Our target is a bacterial CENP-V/GFA domain-containing protein: MADTLKGACLCGGVNYEVADPEAMGYCHCTRCQRWTGSHLAGVVVAEENFTVTDGGDLIETYESEFAPRNFCRNCGSSIYDDLGGKYFVAAGLMKDLDMTPSFHLQVAYKAPWEEIGDSAPQFDENPPG

And here is the minibinder we start from: GPKFKSPFAYVIHIVMLVIKYGVDDPEVIEAINEVMKDPDLSPEEKVERVMELIEEWERRKAQ

Here is the predicted structure of the unmutated complex.
């Protein structure tokens, strides 16, 4: 097993590594659904433990009020949300990720065609603003 | 208390506290959700209230 997780966007232009991920979880809110087409599965990572190894110039930011959203401008892949000091890194781009989800956010907004299949804690917060 | 750059940042911070302390009591999770939904609390106030709920839960567990 590698000591770090490797991630890449759909076109292969953006490559990165994640060390010491802190948790994995799902955000079911409508904002994440609009951004990705489904819930966002993500990994919480300290900023210093996320390293772009290639293609950093392809990363573009959409400045949303909920969080700045970083994506590959070439292929559209969601890469991470900037939390200030930590990132919420899209889980699907890291093929060797084997973490068990630890939380679900905004479950009241979960799409009716999705089913939660684990027992991780479920939250239903209202984001201010 | 901590300052948050965005709404997602404070939500994730709160959830990471739940994970750090291993909160698994459904009544406590429900109370935390009520705090998170409260429109009259600032993000910083929500963090303080959640920590109070977790600390109270830990004291009850120790009895």
């Amino acid at each position: 097993m590698a000591d770090t997780l490797k991630g890449a966007c759909l076109c292969g232009g953006v490559n990165y590594e994640v060390a010491d991920p802190e948790a994995m979880g799902y955000c079911h809110c409508t904002r994440c659904q609009r951004w990705t087409g489904s819930h966002l599965a993500g990994v919480v990572v300290a900023e210093e433990n996320f390293t772009v190894t290639d293609g950093g110039d392809l990363i573009e930011t959409y400045e949303s009020e909920f969080a700045p959203r970083n994506f590959c401008r070439n292929c559209g892949s969601s890469i991470y949300d900037d939390l200030g000091g930590k990132y919420f890194v899209a889980a699907g781009l890291m093929k060797d990720l084997d973490m068990t989800p630890s939380f679900h956010l905004q479950v009241a907004y979960k799409a009716p065609w999705e089913e939660i299949g684990d027992s991780a804690p479920q939250f239903d917060e209202n984001p201010p603003g | 208390g901590p300052k948050f750059k965005s709404p997602f940042a404070y939500v994730i911070h709160i959830v990471m506290l739940v994970i750090k302390y291993g909160v698994d009591d459904p009544e406590v999770i429900e109370a935390i959700n009520e705090v998170m939904k409260d429109p009259d609390l600032s993000p910083e106030e929500k963090v303080e209230r959640v920590m109070e709920l977790i600390e109270e839960w830990e004291r009850r567990k120790a009895q």

The binder's first helix lies against a largely hydrophobic patch formed by the target's Val44, Leu83, Phe88, Phe103 and Leu105. The loop before that helix reaches the target's Phe66, while the second helix meets the target's Gln122 to Glu125. Every structure and outcome we will discuss is computed, not measured. We compare each variant with the best design so far, which we call the reference.

## Variant 1: position 16

Against the reference, M16E is predicted to leave binding about the same. The binder's Met16, on the first helix, packs against the target's Glu22, Ala23 and Val44. Glutamate trades that packing for a salt bridge to the target's Lys86, but sits near the like charge of Glu22. These effects may cancel, and we keep methionine.

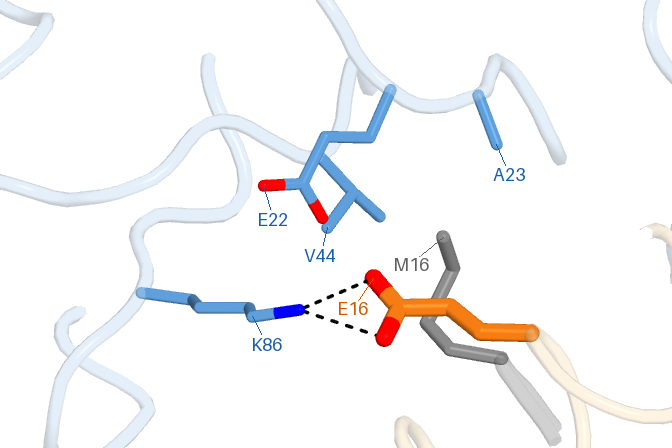
M16E beside the target's Glu22, Ala23, Val44 and Lys86, with the old side chain gray, the new one orange and target residues blue. Only one of the repeated predictions is pictured each time, with dashes for its possible hydrogen bonds; the text counts only contacts that most of the models share.

## Variant 2: position 46

We would expect the K46P variant to bind about as tightly as the reference. Lys46, in the binder's third helix, only grazes the target's Asn126, and proline makes no lasting contact. There seems little to lose in this pose, and the reference stands.

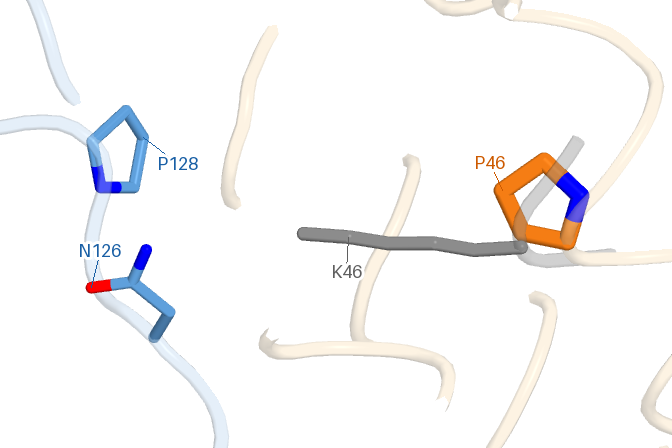
K46P with the target's Asn126 and Pro128.

## Variant 3: positions 8, 10 and 15

When we introduce F8L/Y10M/V15L, predicted binding weakens. In the binder's opening loop, Leu8 keeps much of what Phe8 had but no longer reaches the target's Phe88 and Leu105. On the first helix, position 10 stays peripheral, and Leu15 adds contact with the target's Leu105. Losing the aromatic ring at 8 is a plausible cause, though we cannot separate the mutations.

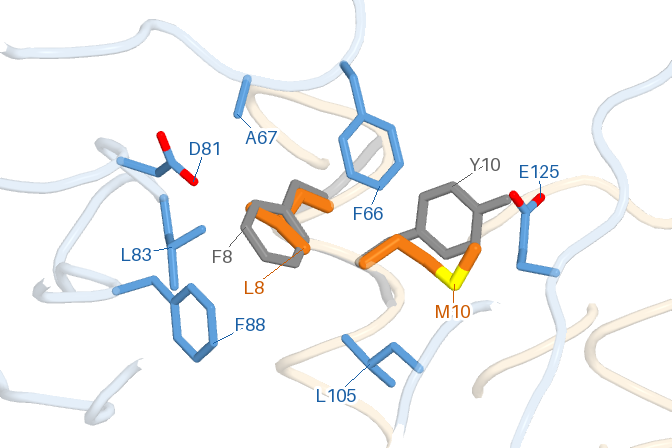
F8L and Y10M with target residues including Phe66, Phe88, Leu105 and Glu125.

## Variant 4: position 33

Next is N33M, and the predicted verdict is a loss. Asn33, on the binder's second helix, hydrogen-bonds to the target backbone at Gln122 and Asp124. Methionine still rests on the target's Phe123 but cannot make those bonds. Exposed backbone needs polar partners, which suggests why the amide suits this spot.

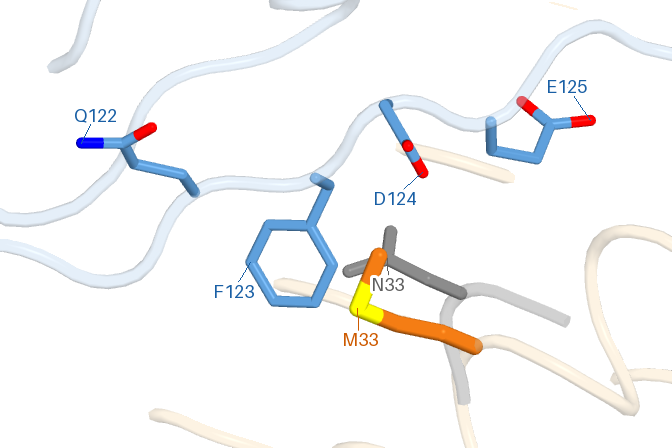
N33M beside the target's Gln122 to Glu125.

## Variant 5: positions 6, 33 and 37

With S6D/N33S/K37D, the binder appears in the model to bind far less tightly. No reliable pose emerges, so we can only reason from the old contacts. The binder's Ser6 and Asn33 both hydrogen-bond to target backbone, and its Lys37 lies against the target's Asp124. Shortening residue 33 could break its bonds, and aspartate at 37 could repel Asp124.

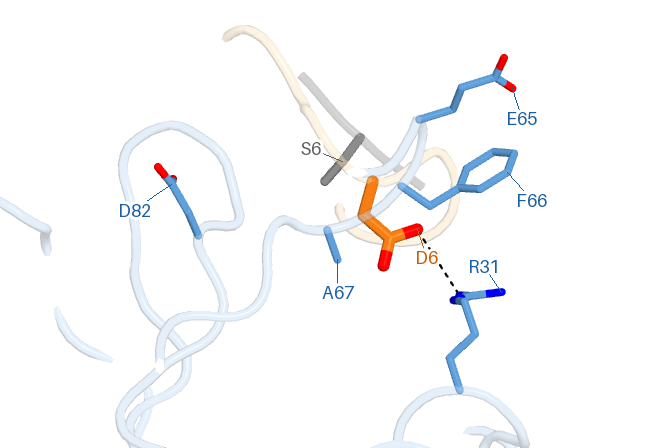
S6D with the target's Arg31, Glu65, Phe66, Ala67 and Asp82.

## Variant 6: position 13

H13N likely makes a tighter binder, according to the prediction. Neither histidine nor asparagine at this first-helix position holds a steady contact with the target. The binder's loop does shift: Ser6 picks up the target's Leu83, and Phe8 exchanges Ala67, Asp81 and Leu83 for Arg31 and Glu125. The contacts offer no direct explanation for the gain. This becomes our reference.

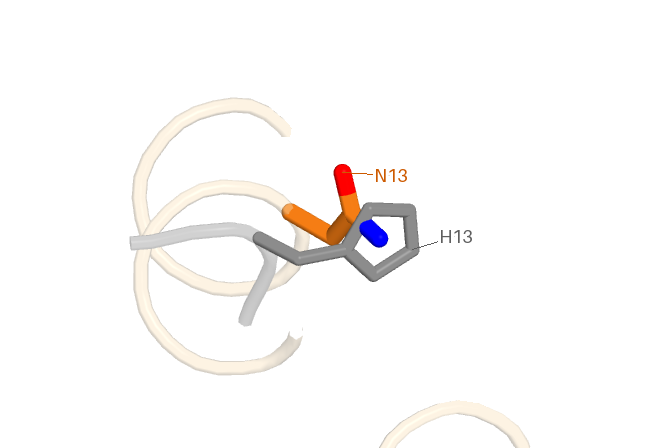
H13N, with no target residue close enough to draw.

## Variant 7: positions 4, 36 and 58

F4Q/M36P/E58K is predicted to leave us with a much poorer binder. Binder positions 4 and 58 have no steady target contact before or after. Met36, however, packs on the target's Phe123 and Glu125 and shares a backbone hydrogen bond with Asn126, whereas proline merely brushes Pro128. Proline may also distort the second helix, making it the leading suspect of the three.

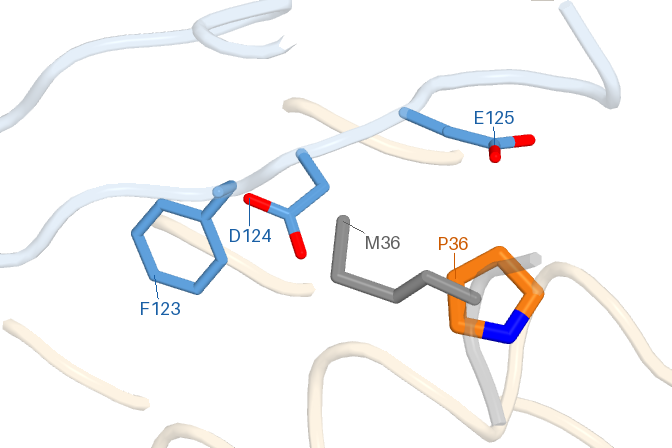
M36P beside the target's Phe123, Asp124 and Glu125.

## Variant 8: position 11

We would expect V11Y to bind more weakly than the reference. Val11, on the binder's first helix, touches the target's Leu105 and Glu125. Tyrosine keeps both, reaches Phe66 and hydrogen-bonds to Glu125. But the binder's loop rearranges, with Ser6 leaving the target's Leu83 and Pro7 leaving Pro127. Perhaps the ring is too bulky to fit without displacing its neighbours.

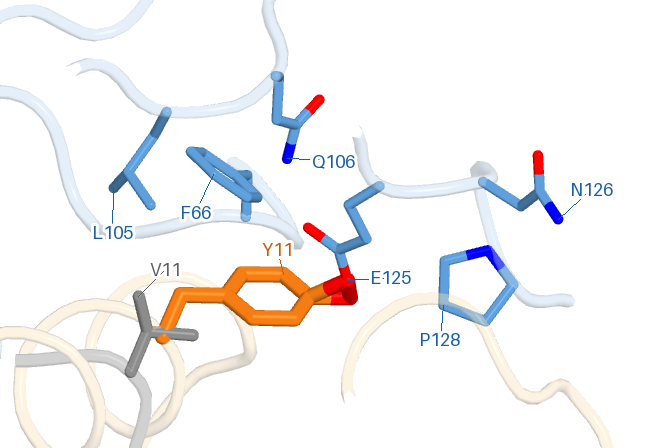
V11Y with target residues including Phe66, Leu105 and Glu125.

## Variant 9: positions 4, 6 and 19

Introducing F4R/S6K/I19V improves predicted binding. The binder's Lys6 gives up serine's hydrogen bond to the target's Phe66, but lies along Pro68, Leu83 and Gly84 and forms a salt bridge with Asp82. Lysine suits such a surface, offering a long hydrocarbon stem and a charged tip. Arg4 just reaches the target's Glu47, and Val19 settles on Phe103, which isoleucine only skimmed. We cannot apportion the credit, and all three enter the reference.

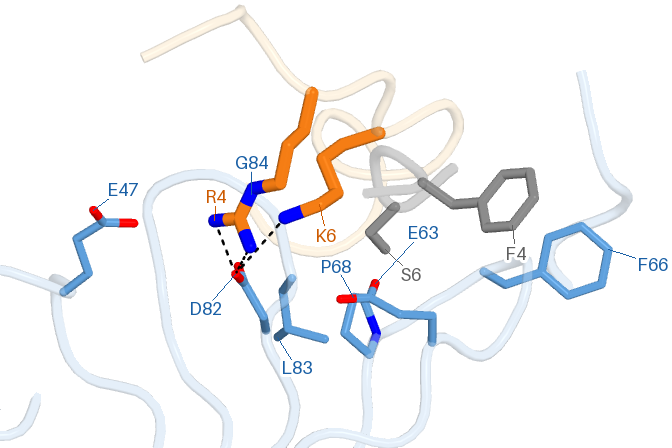
S6K and F4R with target residues including Glu47, Pro68, Asp82, Leu83 and Gly84.

## Variant 10: position 4

For R4K, the predicted verdict is neutral. The binder keeps its positive charge and loses only a marginal contact with the target's Glu47. Arginine's particular shape therefore seems unimportant here, though it stays in the reference.

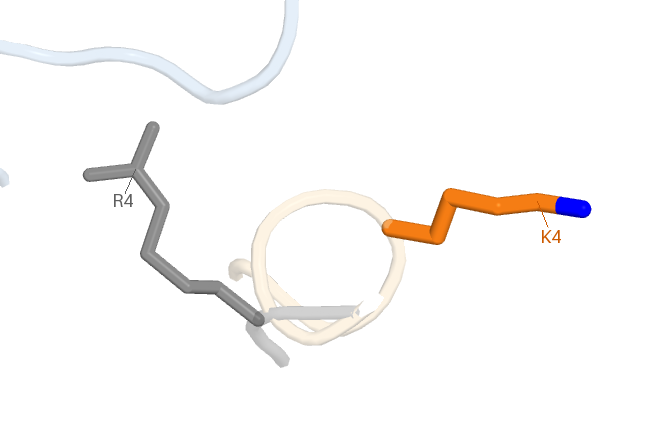
R4K, with the old binder laid onto the new pose and no target residue close enough to draw.

## Variant 11: positions 34, 36 and 46

With E34A/M36I/K46R, the modelled binder appears to hold the target more tightly. Binder position 34 makes no steady contact either way. Ile36 keeps methionine's contact with the target's Phe123 and adds Pro127, where Arg46 and the binder's Val11 now pack too. Enclosing that nonpolar proline ring may be what helps. Elsewhere, the binder's Asn13 gains a hydrogen bond to the target's Lys86. We carry all three mutations forward.

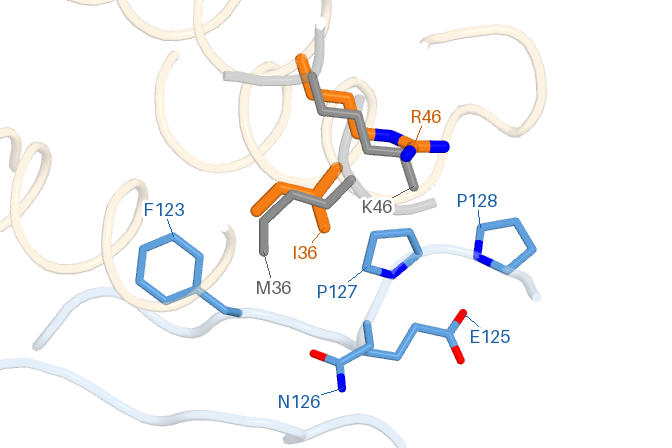
M36I and K46R with the target's Phe123 and Glu125 to Pro128.

## Variant 12: position 11

V11Y, on this reference, likely gives a looser binder in the model. Valine now sits on the target's Pro127. Tyrosine instead spreads over Leu105, Gln106, Phe123, Glu125 and Asn126, hydrogen-bonding to the Gln106 backbone. Meanwhile, the binder's Phe8 loses Pro127 and its Lys6 loses packing on Asp82. As before, the larger side chain seems to gain contacts at its neighbours' expense.

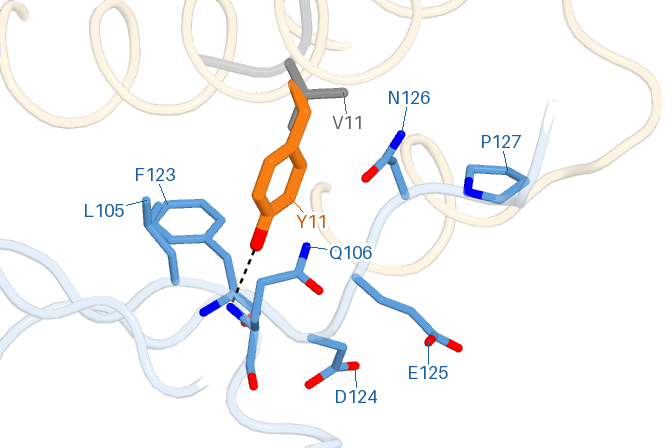
V11Y with the target's Leu105, Gln106 and Phe123 to Pro127.

## Variant 13: positions 33, 37 and 46

Against the reference, N33Y/K37N/R46V is predicted to make a far poorer binder. Tyr33 still hydrogen-bonds to target backbone, though at Asp124 to Asn126 instead of Gln122 and Asp124. Asn37 forfeits lysine's salt bridge with the target's Asp124, and Val46 does not reach Pro127. Any of these changes could contribute to the loss.

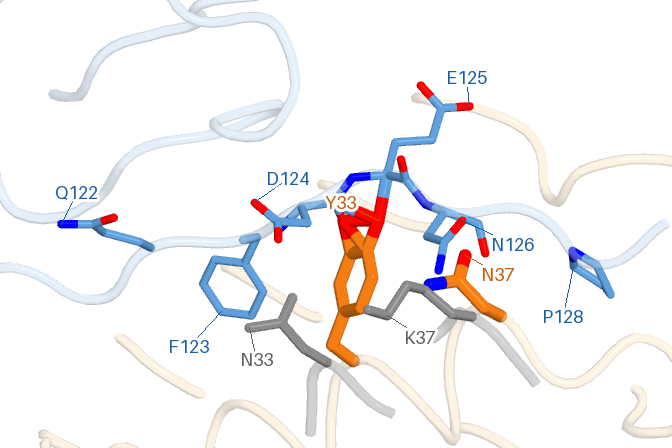
N33Y and K37N along the target's Gln122 to Asn126, and Pro128.

## Variant 14: positions 4, 10 and 15

We would expect R4A/Y10K/V15I to bind much more weakly. The binder's Arg4 and Tyr10 lose only faint contacts, with the target's Glu63 and Pro127 respectively. Ile15 meets the same target residues as valine: Phe103, Leu105 and Phe123. The binder's Phe8 does slip from Pro127 toward Leu83. Crowding at 15 is conceivable, but the contacts do not account for so large a drop.

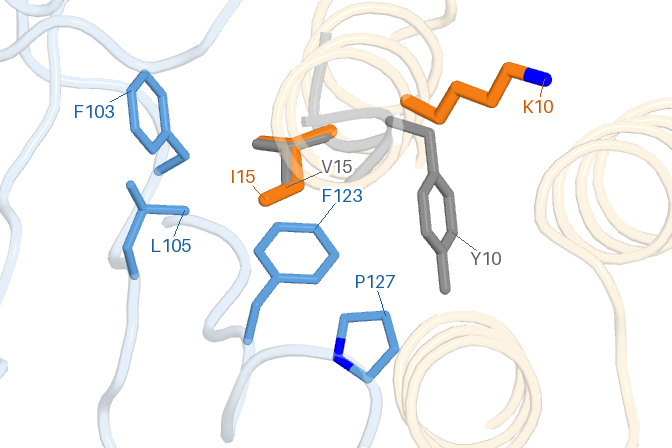
V15I and Y10K with the target's Phe103, Leu105, Phe123 and Pro127.

## Variant 15: position 46

When we introduce R46G, predicted binding weakens sharply. Glycine cannot cover the target's Pro127 as arginine does, and the binder's Phe8 lets go of it too. Glycine may also loosen the third helix. Recall that proline was tolerated here in the starting design, when residue 46 hardly touched the target. The position seems to matter once it joins the packing around Pro127.

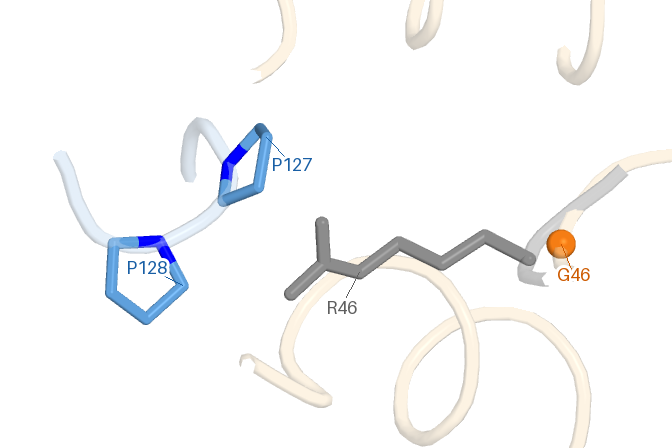
R46G beside the target's Pro127 and Pro128.

## Variant 16: positions 19, 29 and 36

Now V19I/I29G/I36R, where the predicted verdict is a heavy loss. The model finds no convincing pose. In the reference, the binder's Val19 packs on the target's Ser102 and Phe103, Ile29 on Pro121, and Ile36 on Phe123 and Pro127. Removing the side chain at 29 and placing a charge at 36 could each undermine this mostly nonpolar packing.

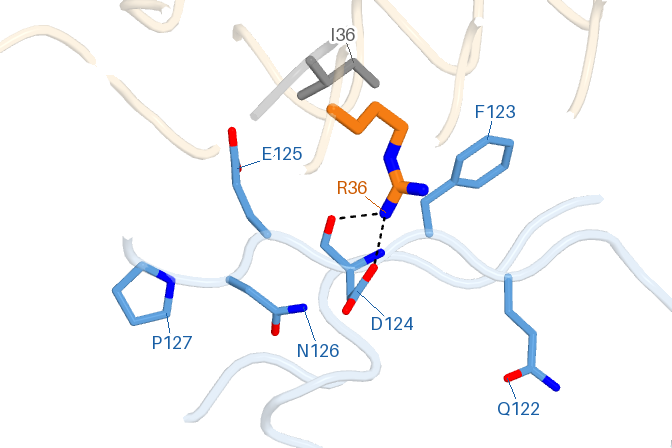
I36R along the target's Gln122 to Pro127.

## Variant 17: positions 3, 10 and 39

With K3E/Y10E/P39A, the binder appears to bind less tightly in the prediction. Reversing the charge at loop position 3 removes a salt bridge with the target's Glu47. Glu10 packs on the target's Pro127 and Ala39 on Pro128, which their predecessors only grazed, while the binder's Phe8 leaves Pro127. Added negative charge may be unwelcome near so many acidic target residues.

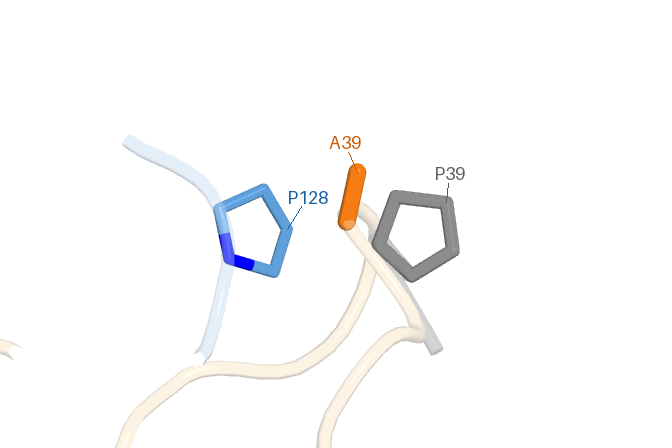
P39A beside the target's Pro128.

## Variant 18: position 8

F8M likely loosens binding, the model suggests. The binder's Phe8 lies against the target's Asn126 and Pro127, whereas methionine turns to Leu83. A flat aromatic ring stacks well on proline, and a flexible chain may be a poor substitute. This agrees with the earlier loss involving leucine, although that came in another pose and alongside other mutations.

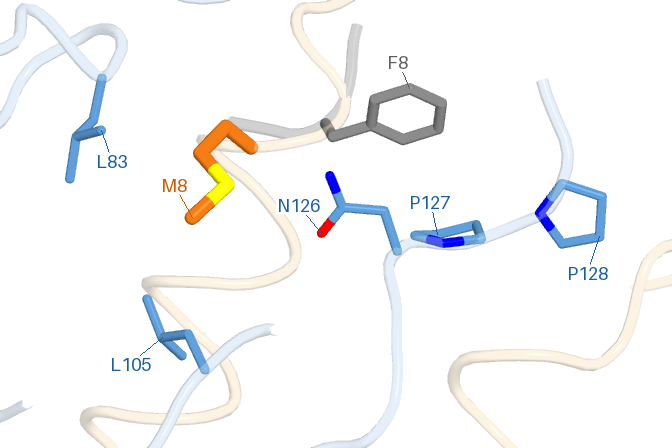
F8M with the target's Leu83, Leu105 and Asn126 to Pro128.

## Variant 19: positions 12, 32 and 36

Against the reference, I12Y/I32L/I36V is predicted to yield a far poorer binder. We get no dependable pose. In the reference, the binder's Ile12 nestles against the target's Val44 and Leu83, Ile32 skims Phe123, and Ile36 spans Phe123 and Pro127. Tyrosine may overfill the site at 12, and valine may fall short at 36, but neither idea is tested alone.

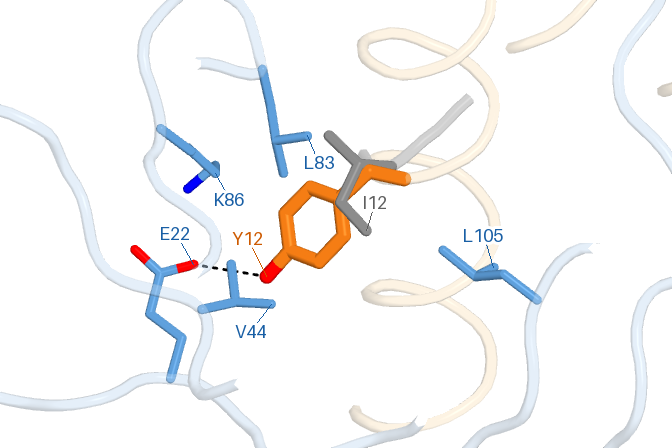
I12Y with the target's Glu22, Val44, Leu83, Lys86 and Leu105.

## What this target wants

The best design overall is variant 11, which carries F4R/S6K/H13N/I19V/E34A/M36I/K46R. It has a confidently modelled interface and is predicted to bind far better than the starting design.

Here is its sequence: GPKRKKPFAYVINIVMLVVKYGVDDPEVIEAINAVIKDPDLSPEERVERVMELIEEWERRKAQ

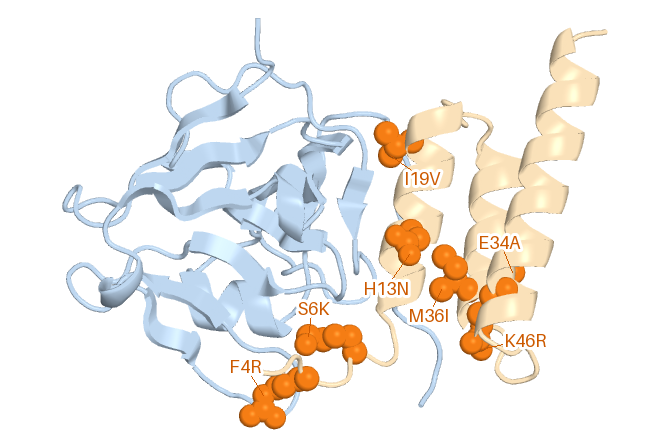
The final complex, with the target pale blue, the binder pale orange and side chains that differ from the start as orange spheres.

The predictions favor a binder whose first helix presents closely fitting hydrophobic side chains. Its Ile12 and Met16 cover the target's Val44, while Val15, Val18 and Val19 lie across the target's Phe103 and Phe123. They also favor enclosing the target's Pro127 with an aromatic ring at binder position 8, a small nonpolar residue at 11, isoleucine at 36 and the long arm of arginine at 46.

Around this core, the preferred design uses the binder's Asn33 to hydrogen-bond to target backbone and Asn13 to reach the target's Lys86. Its lysines at 3, 6 and 37 face the target's Glu47, Asp82 and Asp124 respectively.

Single mutations argue against tyrosine at binder position 11, methionine at 8 or 33, and glycine at 46. With less certainty, since the mutations came in groups, the predictions also discourage bulk at 12, glycine at 29, proline or a charge at 36, and acidic residues facing the target's acidic side chains.